# Side-chain replacements in an antibody Fv against a bacterial nucleotidyltransferase domain

The starting design is an antibody Fv that sits on a mostly helical face of a bacterial polymerase beta nucleotidyltransferase domain-containing protein.

Target sequence: MKFGMTVEQYQLLNKLVIQPLKNHNAHVFIFGSRVNLKHHPHSDVDILFRLGGATLPSGFLSRIKEDIEESRFPFTIDLVDEAELASSYRDSVLKTIVEV

Starting design: VH: DVQLQESGPSLVKPSQTLSLTCSVTGDSVRARRWSWIRKFPGNRLEYMGFVDKDGTKYYNPSLKSRISITRDTSKNQYYLDLNSVTTEDTATYYCANSVRRYWGQGTLVTVSA VL: DIVLTQSPATLSVTPGNSVSLSCRASQSVGDMLHWYQQKSHESPRLLIKYADLRVSGIPSRFSGSGSGTDFTLSINSVETEDFGMYFCQQDFSDLYTFGGGTKLEIK

The two are predicted to dock like this:
């Protein structure tokens, strides 16, 4: 179990979301309740990505969201660009990140 | 289930505008990205471009001055216009969803005098 | 543009035998390489996405491998319904590109 996911669920998340972001030189993190396993069974999977000057192709995020939605992955994902974090939430988000 | 269907003329004269419609059922044109792809004689596939849910568009640079992709969300359709066609634009034209899982049947458009 | 080169252009095979189709990218695309089958008078059918993830409903005799610039589609025990064109496609860059195709034919 990783972040409250089975090995198969995590492998699918990695294949459809994490690795595509890394292919474009992003650093990718899981955050939120699944880091501390305080999540409820249907919690979103909260994912932060850091581009650090890298760029994504046009419509990339909407494409990977559609890929995961068409898959057998059972949870909703929340994709957060670190550069777009609201300052009021930044500290609480960054306390719980785990790089993947 | 999602279904896409191309419609439009099968014959277009050189210098005219090729205009095609993709009708979508089972999903919302407003909610997704939608693409046009064509296959030339000799089995070469070319990605033409897309229109995204926010209205953002991408066009293949080789077509940029001639192509327009638009949509009508009230009719759940999106469109291809390709201006100033030549015989080299003869191809089977496909509409497809963003992840290219769902494709239309394809429509052969011949450009001939 | 990222150029995808497929080889061989034509592959003749007796049903029951296994084959491998090659796709080579002009620059790294990570694992963002996808495979399609297209039979005569049909639309392309997505088989494999992200190099090795078989799409739901695709027979287990189809498998993919590779990353970076060199990719392979394998078909174990080819069946008569498998004959047709096979294309690779990348969506790493803004401009998606397709390979030139491999024709899989009987004998």
């Amino acid at each position: 179990m990783k972040f409250g996911m089975t090995v198969e669920q995590y492998q699918l998340l990695n294949k459809l979301v994490i690795q595509p972001l890394k292919n474009h030189n992003a650093h990718v993190f899981i955050f939120g309740s699944r880091v501390n396993l305080k999540h409820h069974p249907h919690s979103d999977v909260d994912i932060l990505f850091r581009l650090g000057g890298a760029t994504l192709p046009s419509g990339f995020l909407s494409r990977i969201k559609e890929d995961i939605e068409e898959s057998r992955f059972p949870f909703t994902i929340d994709l957060v660009d670190e550069a777009e974090l609201a300052s009021s939430y930044r500290d609480s988000v960054l306390k719980t990140i785990v790089e993947v | 289930d999602v279904q896409l269907q191309e419609s439009g003329p099968s014959l277009v004269k050189p210098s005219q505008t090729l205009s095609l419609t993709c009708s979508v059922t089972g999903d919302s044109v407003r909610a997704r990205r939608w693409s046009w792809i064509r296959k030339f004689p000799g089995n070469r596939l070319e990605y033409m471009g897309f229109v995204d849910k926010d209205g953002t568009k991408y066009y293949n640079p080789s077509l940029k001055s001639r192509i327009s992709i638009t949509r009508d969300t009230s009719k759940n359709q999106y469109y291809l216009d390709l201006n100033s066609v030549t015989t080299e634009d003869t191809a089977t034209y496909y509409c497809a969803n963003s992840v290219r899982r769902y494709w239309g049947q394809g429509t052969l458009v011949t450009v001939s005098a | 543009d990222i150029v995808l080169t497929q080889s061989p252009a034509t592959l003749s095979v007796t049903p029951g035998n296994s084959v491998s189709l090659s796709c080579r990218a002009s620059q790294s695309v990570g694992d963002m390489l996808h495979w399609y089958q297209q039979k005569s008078h049909e639309s392309p059918r997505l088989l494999i996405k992200y190099a090795d993830l078989r799409v739901s409903g695709i027979p287990s005799r189809f498998s993919g491998s590779g990353s970076g610039t060199d990719f392979t589609l394998s078909i174990n025990s080819v069946e008569t319904e498998d004959f047709g064109m096979y294309f690779c496609q990348q969506d790493f860059s803004d401009l998606y590109t397709f390979g030139g195709g491999t024709k899989l034919e009987i004998k």

Binder residues are marked HC (heavy chain) or LC (light chain), and unmarked residues belong to the target. Numbering runs sequentially along each chain. All structures and outcomes here come from computation, not experiment.

The LC's first two CDR loops lie against the helix running through K15, L16, P20 and N23. Its third loop reaches H24, the loop residues P57 and S58, and R63 on a second helix. The HC meets S58 and G59 and follows that second helix along the acidic E66, D67 and E70. Each trial is compared with the working design, meaning the best so far, which begins as this Fv.

## Trial 1: LC D31G

LC D31, in CDR-L1, forms a salt bridge with K15 and a hydrogen bond with N23. With glycine there, the design ranks far lower, and no reliable binding pose emerges. Glycine removes the whole polar side chain and loosens the backbone, either of which could unsettle this loop.

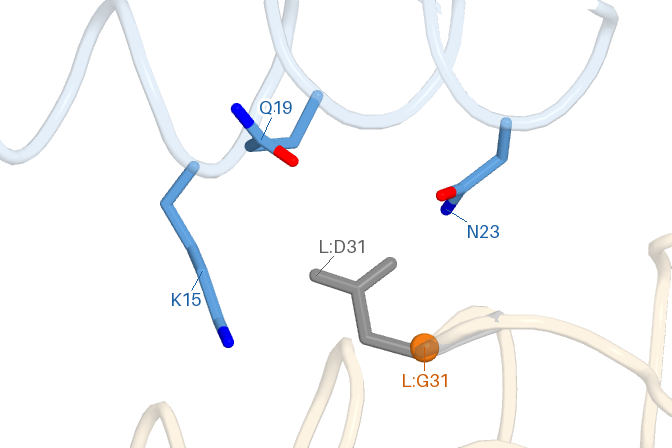
LC D31G beside target K15, Q19 and N23, with the old side chain in gray, the new residue in orange and the target's residues in blue. These views use one predicted model apiece and draw its polar contacts as dashes; a bond that most other predictions lack is treated as absent in the text.

## Trial 2: LC Y50L

LC Y50, in CDR-L2, rests against K15, L16 and P20, hydrogen-bonds to D67 and makes a backbone hydrogen bond with K15. Leucine leaves the ranking about level, so tyrosine stays. The new residue keeps the backbone bond and the packing on K15 and L16 but loses P20 and D67, while LC L53 slips off L16. Nonpolar cover of K15 and L16 seems to be enough here.

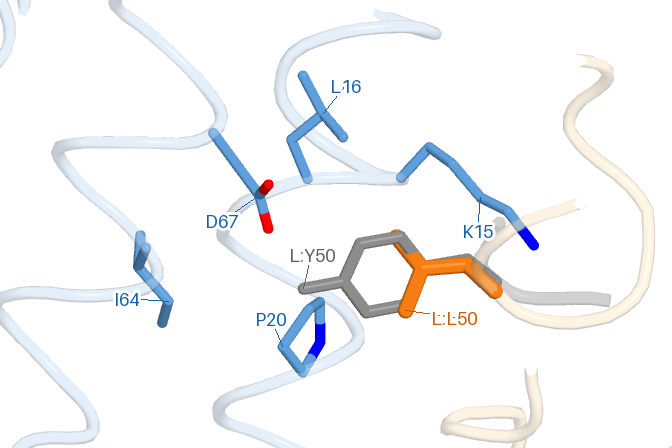
LC Y50L with target K15, L16, P20, I64 and D67.

## Trial 3: HC Y102S + LC D94F

HC Y102, in CDR-H3, only grazes E70. LC D94, in CDR-L3, lies against P57 and hydrogen-bonds to the backbone of S58. Together the replacements are predicted to weaken binding greatly, leaving the Fv's placement uncertain. Phenylalanine's side chain cannot make that hydrogen bond, and the lost tyrosine may have supported its own loop, but the two effects cannot be separated.

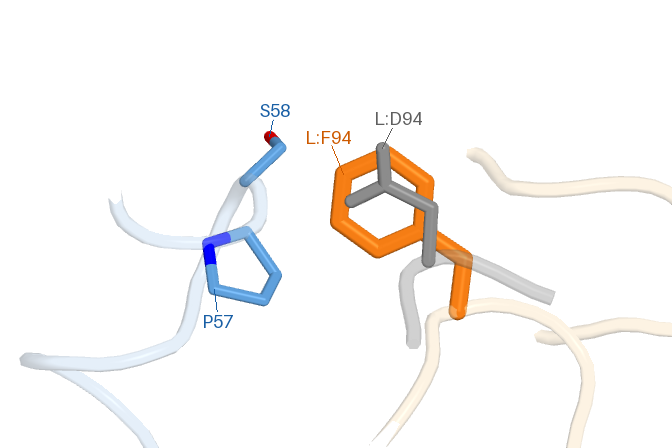
LC D94F with target P57 and S58.

## Trial 4: HC V99R

HC V99, in CDR-H3, sits against E66 and D67. Arginine sends the design far down the ranking, and the model finds no convincing complex. A positive charge looks suited to these acids, but the long side chain probably lacks room where the compact valine fits.

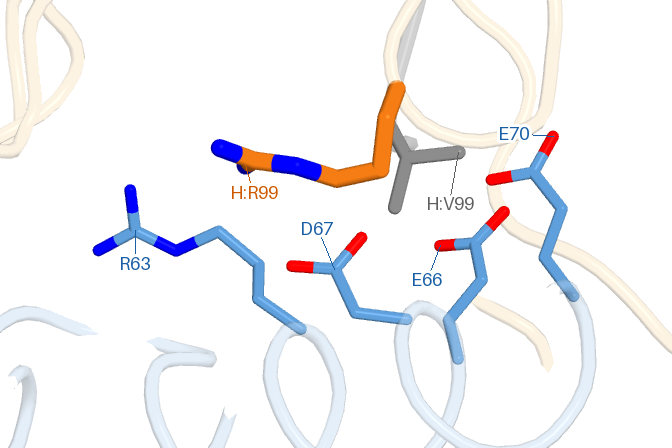
HC V99R among target R63, E66, D67 and E70.

## Trial 5: HC K53Y

HC K53, in CDR-H2, makes only glancing contact with S62. Predicted binding is essentially unchanged with tyrosine, and lysine remains. The ring also just brushes S62, suggesting a position at the rim where extra bulk finds little to cover.

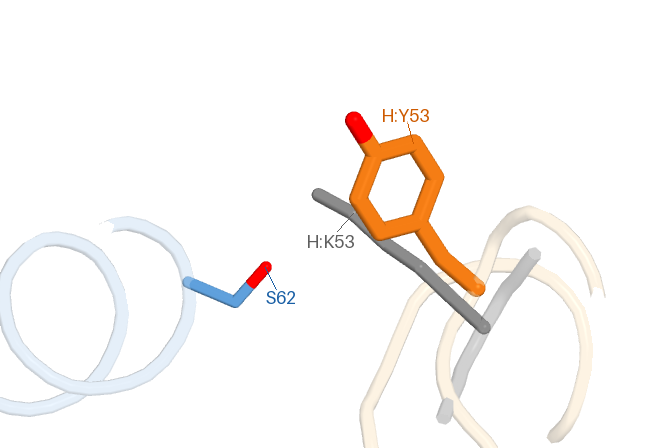
HC K53Y near target S62.

## Trial 6: LC Y50K

This trial puts lysine in place of LC Y50, which covers K15, L16 and P20 and bonds to D67. The design ranks much lower and has no dependable pose. Since leucine is tolerated, losing the ring is unlikely to be the cause. More plausibly, a positive charge is unwelcome beside K15 and the hydrophobic L16.

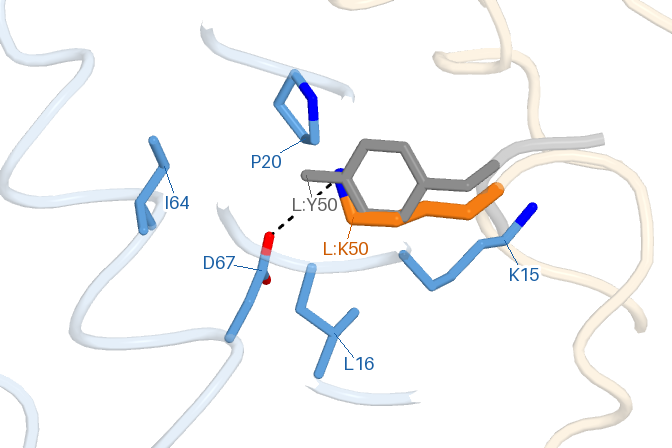
LC Y50K with target K15, L16, P20, I64 and D67.

## Trial 7: LC D52A + LC L53V

In CDR-L2, LC D52 forms a salt bridge with K15, and LC L53 leans on K15 and L16. Shortening both is predicted to weaken binding severely, and the complex can no longer be modelled with confidence. The pair removes a charge partner and trims the nonpolar cover on the same patch, so either or both may be responsible.

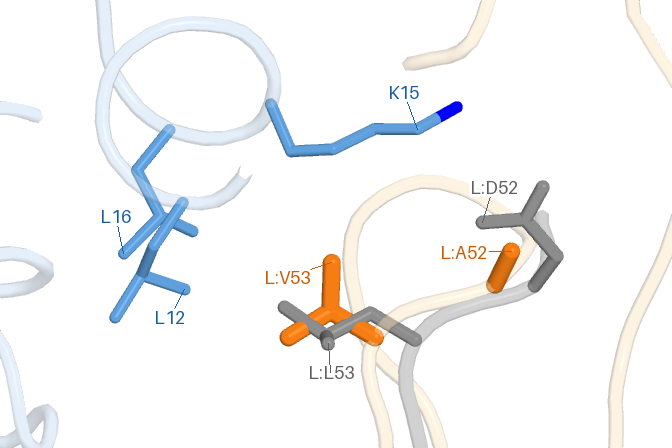
LC D52A + LC L53V with target L12, K15 and L16.

## Trial 8: HC S98R

HC S98, in CDR-H3, hydrogen-bonds to E66. With arginine the design ranks about the same, and the replacement is not kept. The arginine forms salt bridges with E66 and D67 but also presses against the positive R63. Nearby, HC R32 trades E66 for a salt bridge with E70, HC R33 shifts from G59 to S62, and HC N97 loses its bond to E70. The gains and costs appear to cancel.

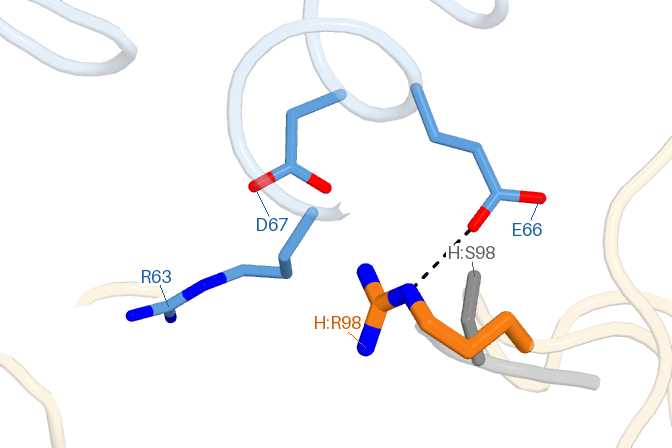
HC S98R with target R63, E66 and D67.

## Trial 9: LC D94N

LC D94, which touches P57 and bonds to the S58 backbone, becomes asparagine. This ranks higher and becomes the working design. Asparagine keeps the S58 bond and adds no contact, so the contacts alone do not explain the gain. A neutral amide may be easier to bury against this loop than a carboxylate, and it can donate hydrogen bonds as well as accept them.

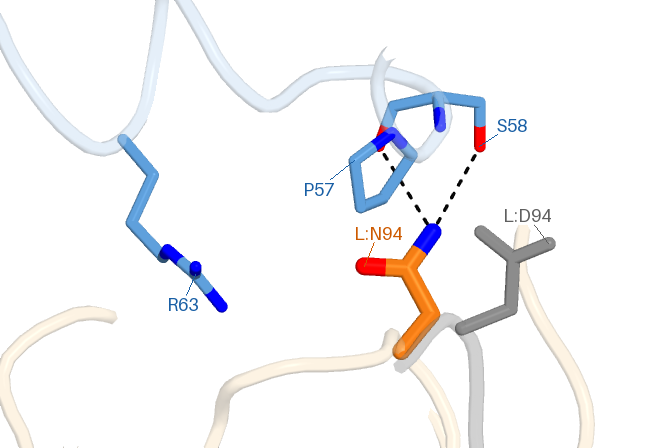
LC D94N with target P57, S58 and R63.

## Trial 10: HC V99S + LC G30F

In the working design, HC V99 rests on D67, and LC G30 in CDR-L1 scarcely reaches N23. The pair is predicted to strengthen binding, and both replacements are carried forward. The serine hydrogen-bonds to E70, and the phenylalanine lies against N23. HC F50 gains packing on S58 and G59, while HC R33 loses its packing on G59, HC S98 loses its bond to E66, and HC K53 moves near the like-charged K65. A small residue among the acids and added cover over N23 are both plausible benefits, but this trial cannot divide the credit.

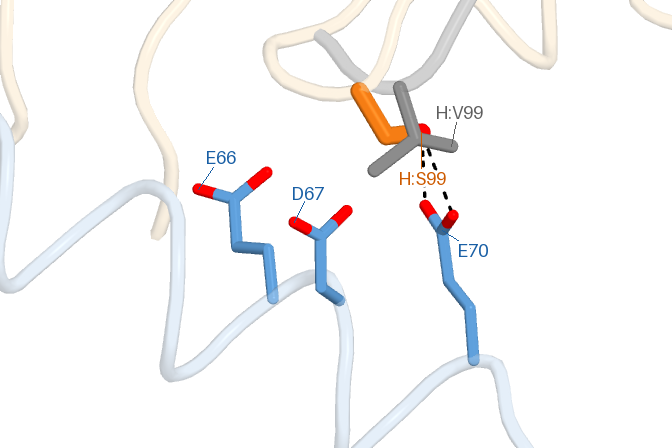
HC V99S with target E66, D67 and E70.

## Trial 11: HC R33L

HC R33, in CDR-H1, hydrogen-bonds to the backbone of S58 and G59 and makes a backbone hydrogen bond with E66. The leucine variant ranks higher and takes over as the working design. It keeps the E66 bond and exchanges the other two for packing on G59 and S62. Those small residues leave a shallow surface, which a compact hydrophobic side chain probably covers at less cost than a charged one that must shed water.

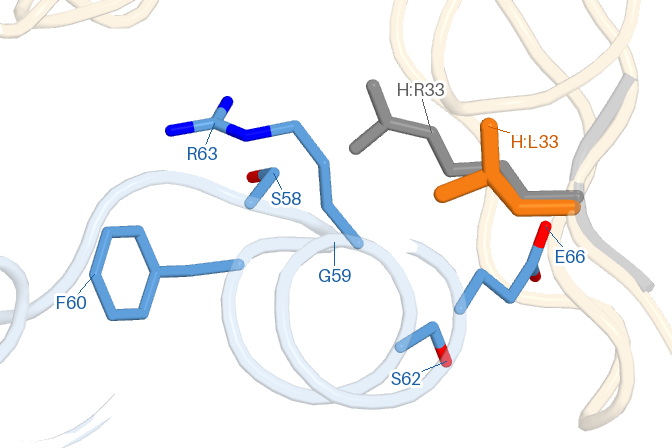
HC R33L with target S58, G59, F60, S62, R63 and E66.

## Trial 12: LC Y96A

LC Y96, in CDR-L3, both hydrogen-bonds to R63 and lies against it. Alanine is predicted to weaken binding, so tyrosine is retained. The short side chain makes no lasting target contact, and the HC rearranges: HC L33 moves from G59 toward E66, HC F50 gains S62, and HC R32 leaves E66 and E69 for E70. The drop may reflect a gap left beside R63 and the resettling around it, rather than the lost bond alone.

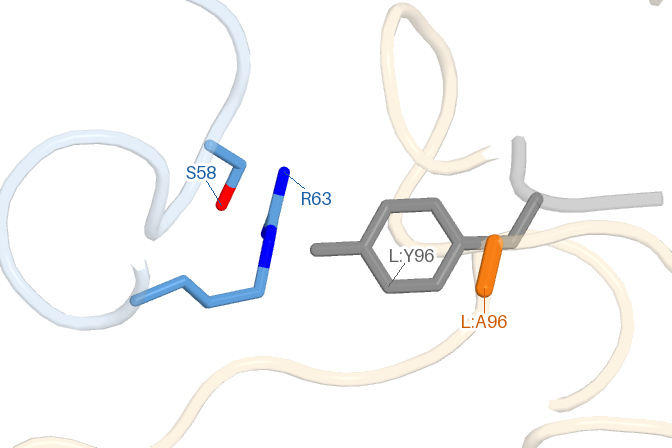
LC Y96A with target S58 and R63.

## Trial 13: HC K53R

HC K53 now sits close to another positive residue, K65. Arginine makes no real difference to the ranking and is not adopted. It packs against S62 and hydrogen-bonds to it, and HC R32 and HC N97 gain polar contacts on the acidic stretch. However, the like-charge pairing persists and LC M32 loses F60. As with tyrosine, this position seems to have little leverage.

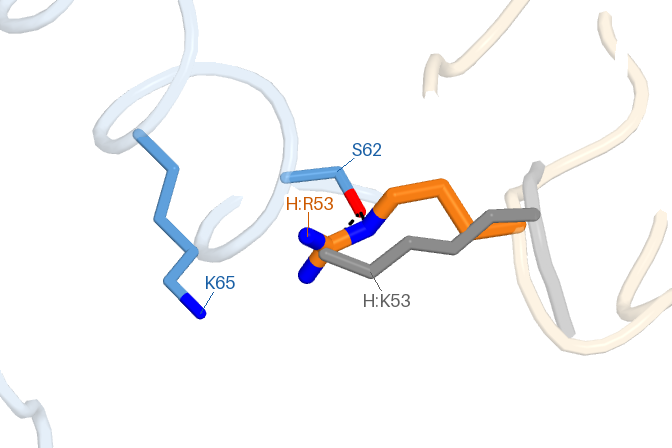
HC K53R near target S62 and K65.

## Trial 14: LC M32N

LC M32, in CDR-L1, nestles against N23 and F60. The asparagine variant ranks about level, so methionine stays. Asparagine has no persistent contact with the target. LC D31 also loses its bond to N23, LC L53 its packing on K15, and LC F92 its backbone bond with H24. The contacts do not explain why these losses cost so little.

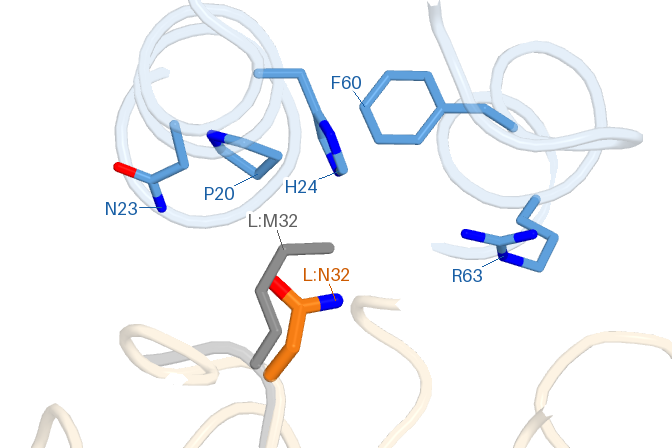
LC M32N with target P20, N23, H24, F60 and R63.

## Trial 15: LC D31E

LC D31, partner to both K15 and N23, is lengthened to glutamate. Predicted binding holds steady, and aspartate is kept. Glutamate retains the N23 hydrogen bond but not the K15 salt bridge. Taken with the glycine result, this suggests that having a polar side chain here matters more than that particular bridge, although the working design has changed between the two trials.

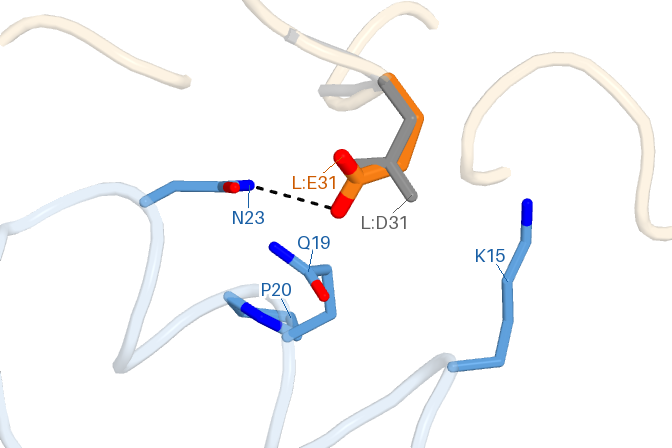
LC D31E with target K15, Q19, P20 and N23.

## Trial 16: HC F50L + LC Y96T

HC F50, in CDR-H2, covers S58 and G59, while LC Y96 holds R63 by packing and a hydrogen bond. The double replacement ranks about the same and is set aside. Leucine reaches only S58, and threonine makes no stable target contact. HC R32 trades E69 for salt bridges with E66 and E70, and HC N97 gains a bond to E66, while HC S98 and LC N94 lose some packing. The new polar contacts may compensate, or threonine may fill the space better than alanine. Either way, the tyrosine is not indispensable in this combination.

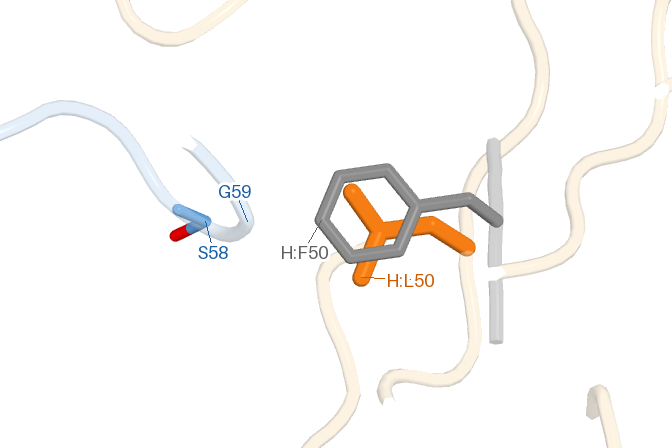
HC F50L with target S58 and G59.

## Trial 17: HC S99A

HC S99 hydrogen-bonds to E70. With alanine the ranking hardly moves, and serine remains. Alanine only skims E66, D67 and E70, so the hydroxyl's bond appears to add little. Small size is the likelier requirement, which also fits the arginine result.

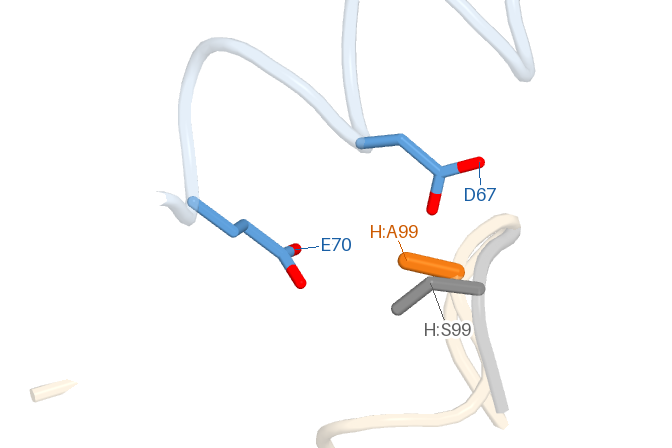
HC S99A with target D67 and E70.

## What this target wants from a binder

The best design overall carries HC R33L + HC V99S + LC G30F + LC D94N. It ranks far higher than the start, and its interface is predicted with confidence.

Final design: VH: DVQLQESGPSLVKPSQTLSLTCSVTGDSVRARLWSWIRKFPGNRLEYMGFVDKDGTKYYNPSLKSRISITRDTSKNQYYLDLNSVTTEDTATYYCANSSRRYWGQGTLVTVSA VL: DIVLTQSPATLSVTPGNSVSLSCRASQSVFDMLHWYQQKSHESPRLLIKYADLRVSGIPSRFSGSGSGTDFTLSINSVETEDFGMYFCQQDFSNLYTFGGGTKLEIK

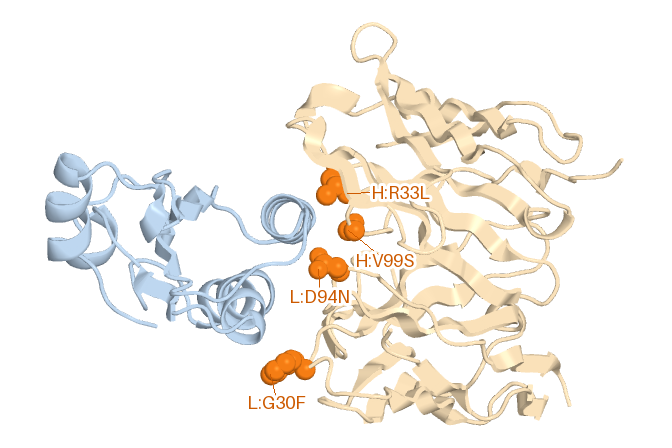
The whole final complex, with the target in pale blue, the binder in pale orange and the side chains that differ from the start as orange spheres.

Around K15, L16 and N23, the predictions favor acidic side chains alongside nonpolar cover. LC 31 accepts aspartate or glutamate, and LC 50 accepts tyrosine or leucine. LC D52 and LC L53 are best kept, though they are tested only together. LC F30 adds cover over N23, but its benefit is not isolated.

From P57 to S62, the predictions favor neutral side chains: asparagine at LC 94 to bond with the S58 backbone, and leucine at HC 33 to cover G59 and S62. R63 is held by LC Y96, which is worth keeping, and by a salt bridge from LC D91, which is untested.

Along E66, D67 and E70, they favor serine or alanine at HC 99. HC R32 and LC K49 already supply salt bridges to the acidic stretch, and another arginine at HC 98 brings no net gain. HC 53 and LC 32 tolerate the replacements tried.

The predictions argue against glycine at LC 31, lysine at LC 50, arginine at HC 99 and alanine at LC 96, and against the pairs LC D52A + LC L53V and HC Y102S + LC D94F. Overall, they favor side chains that fit the local space and polarity over added charge.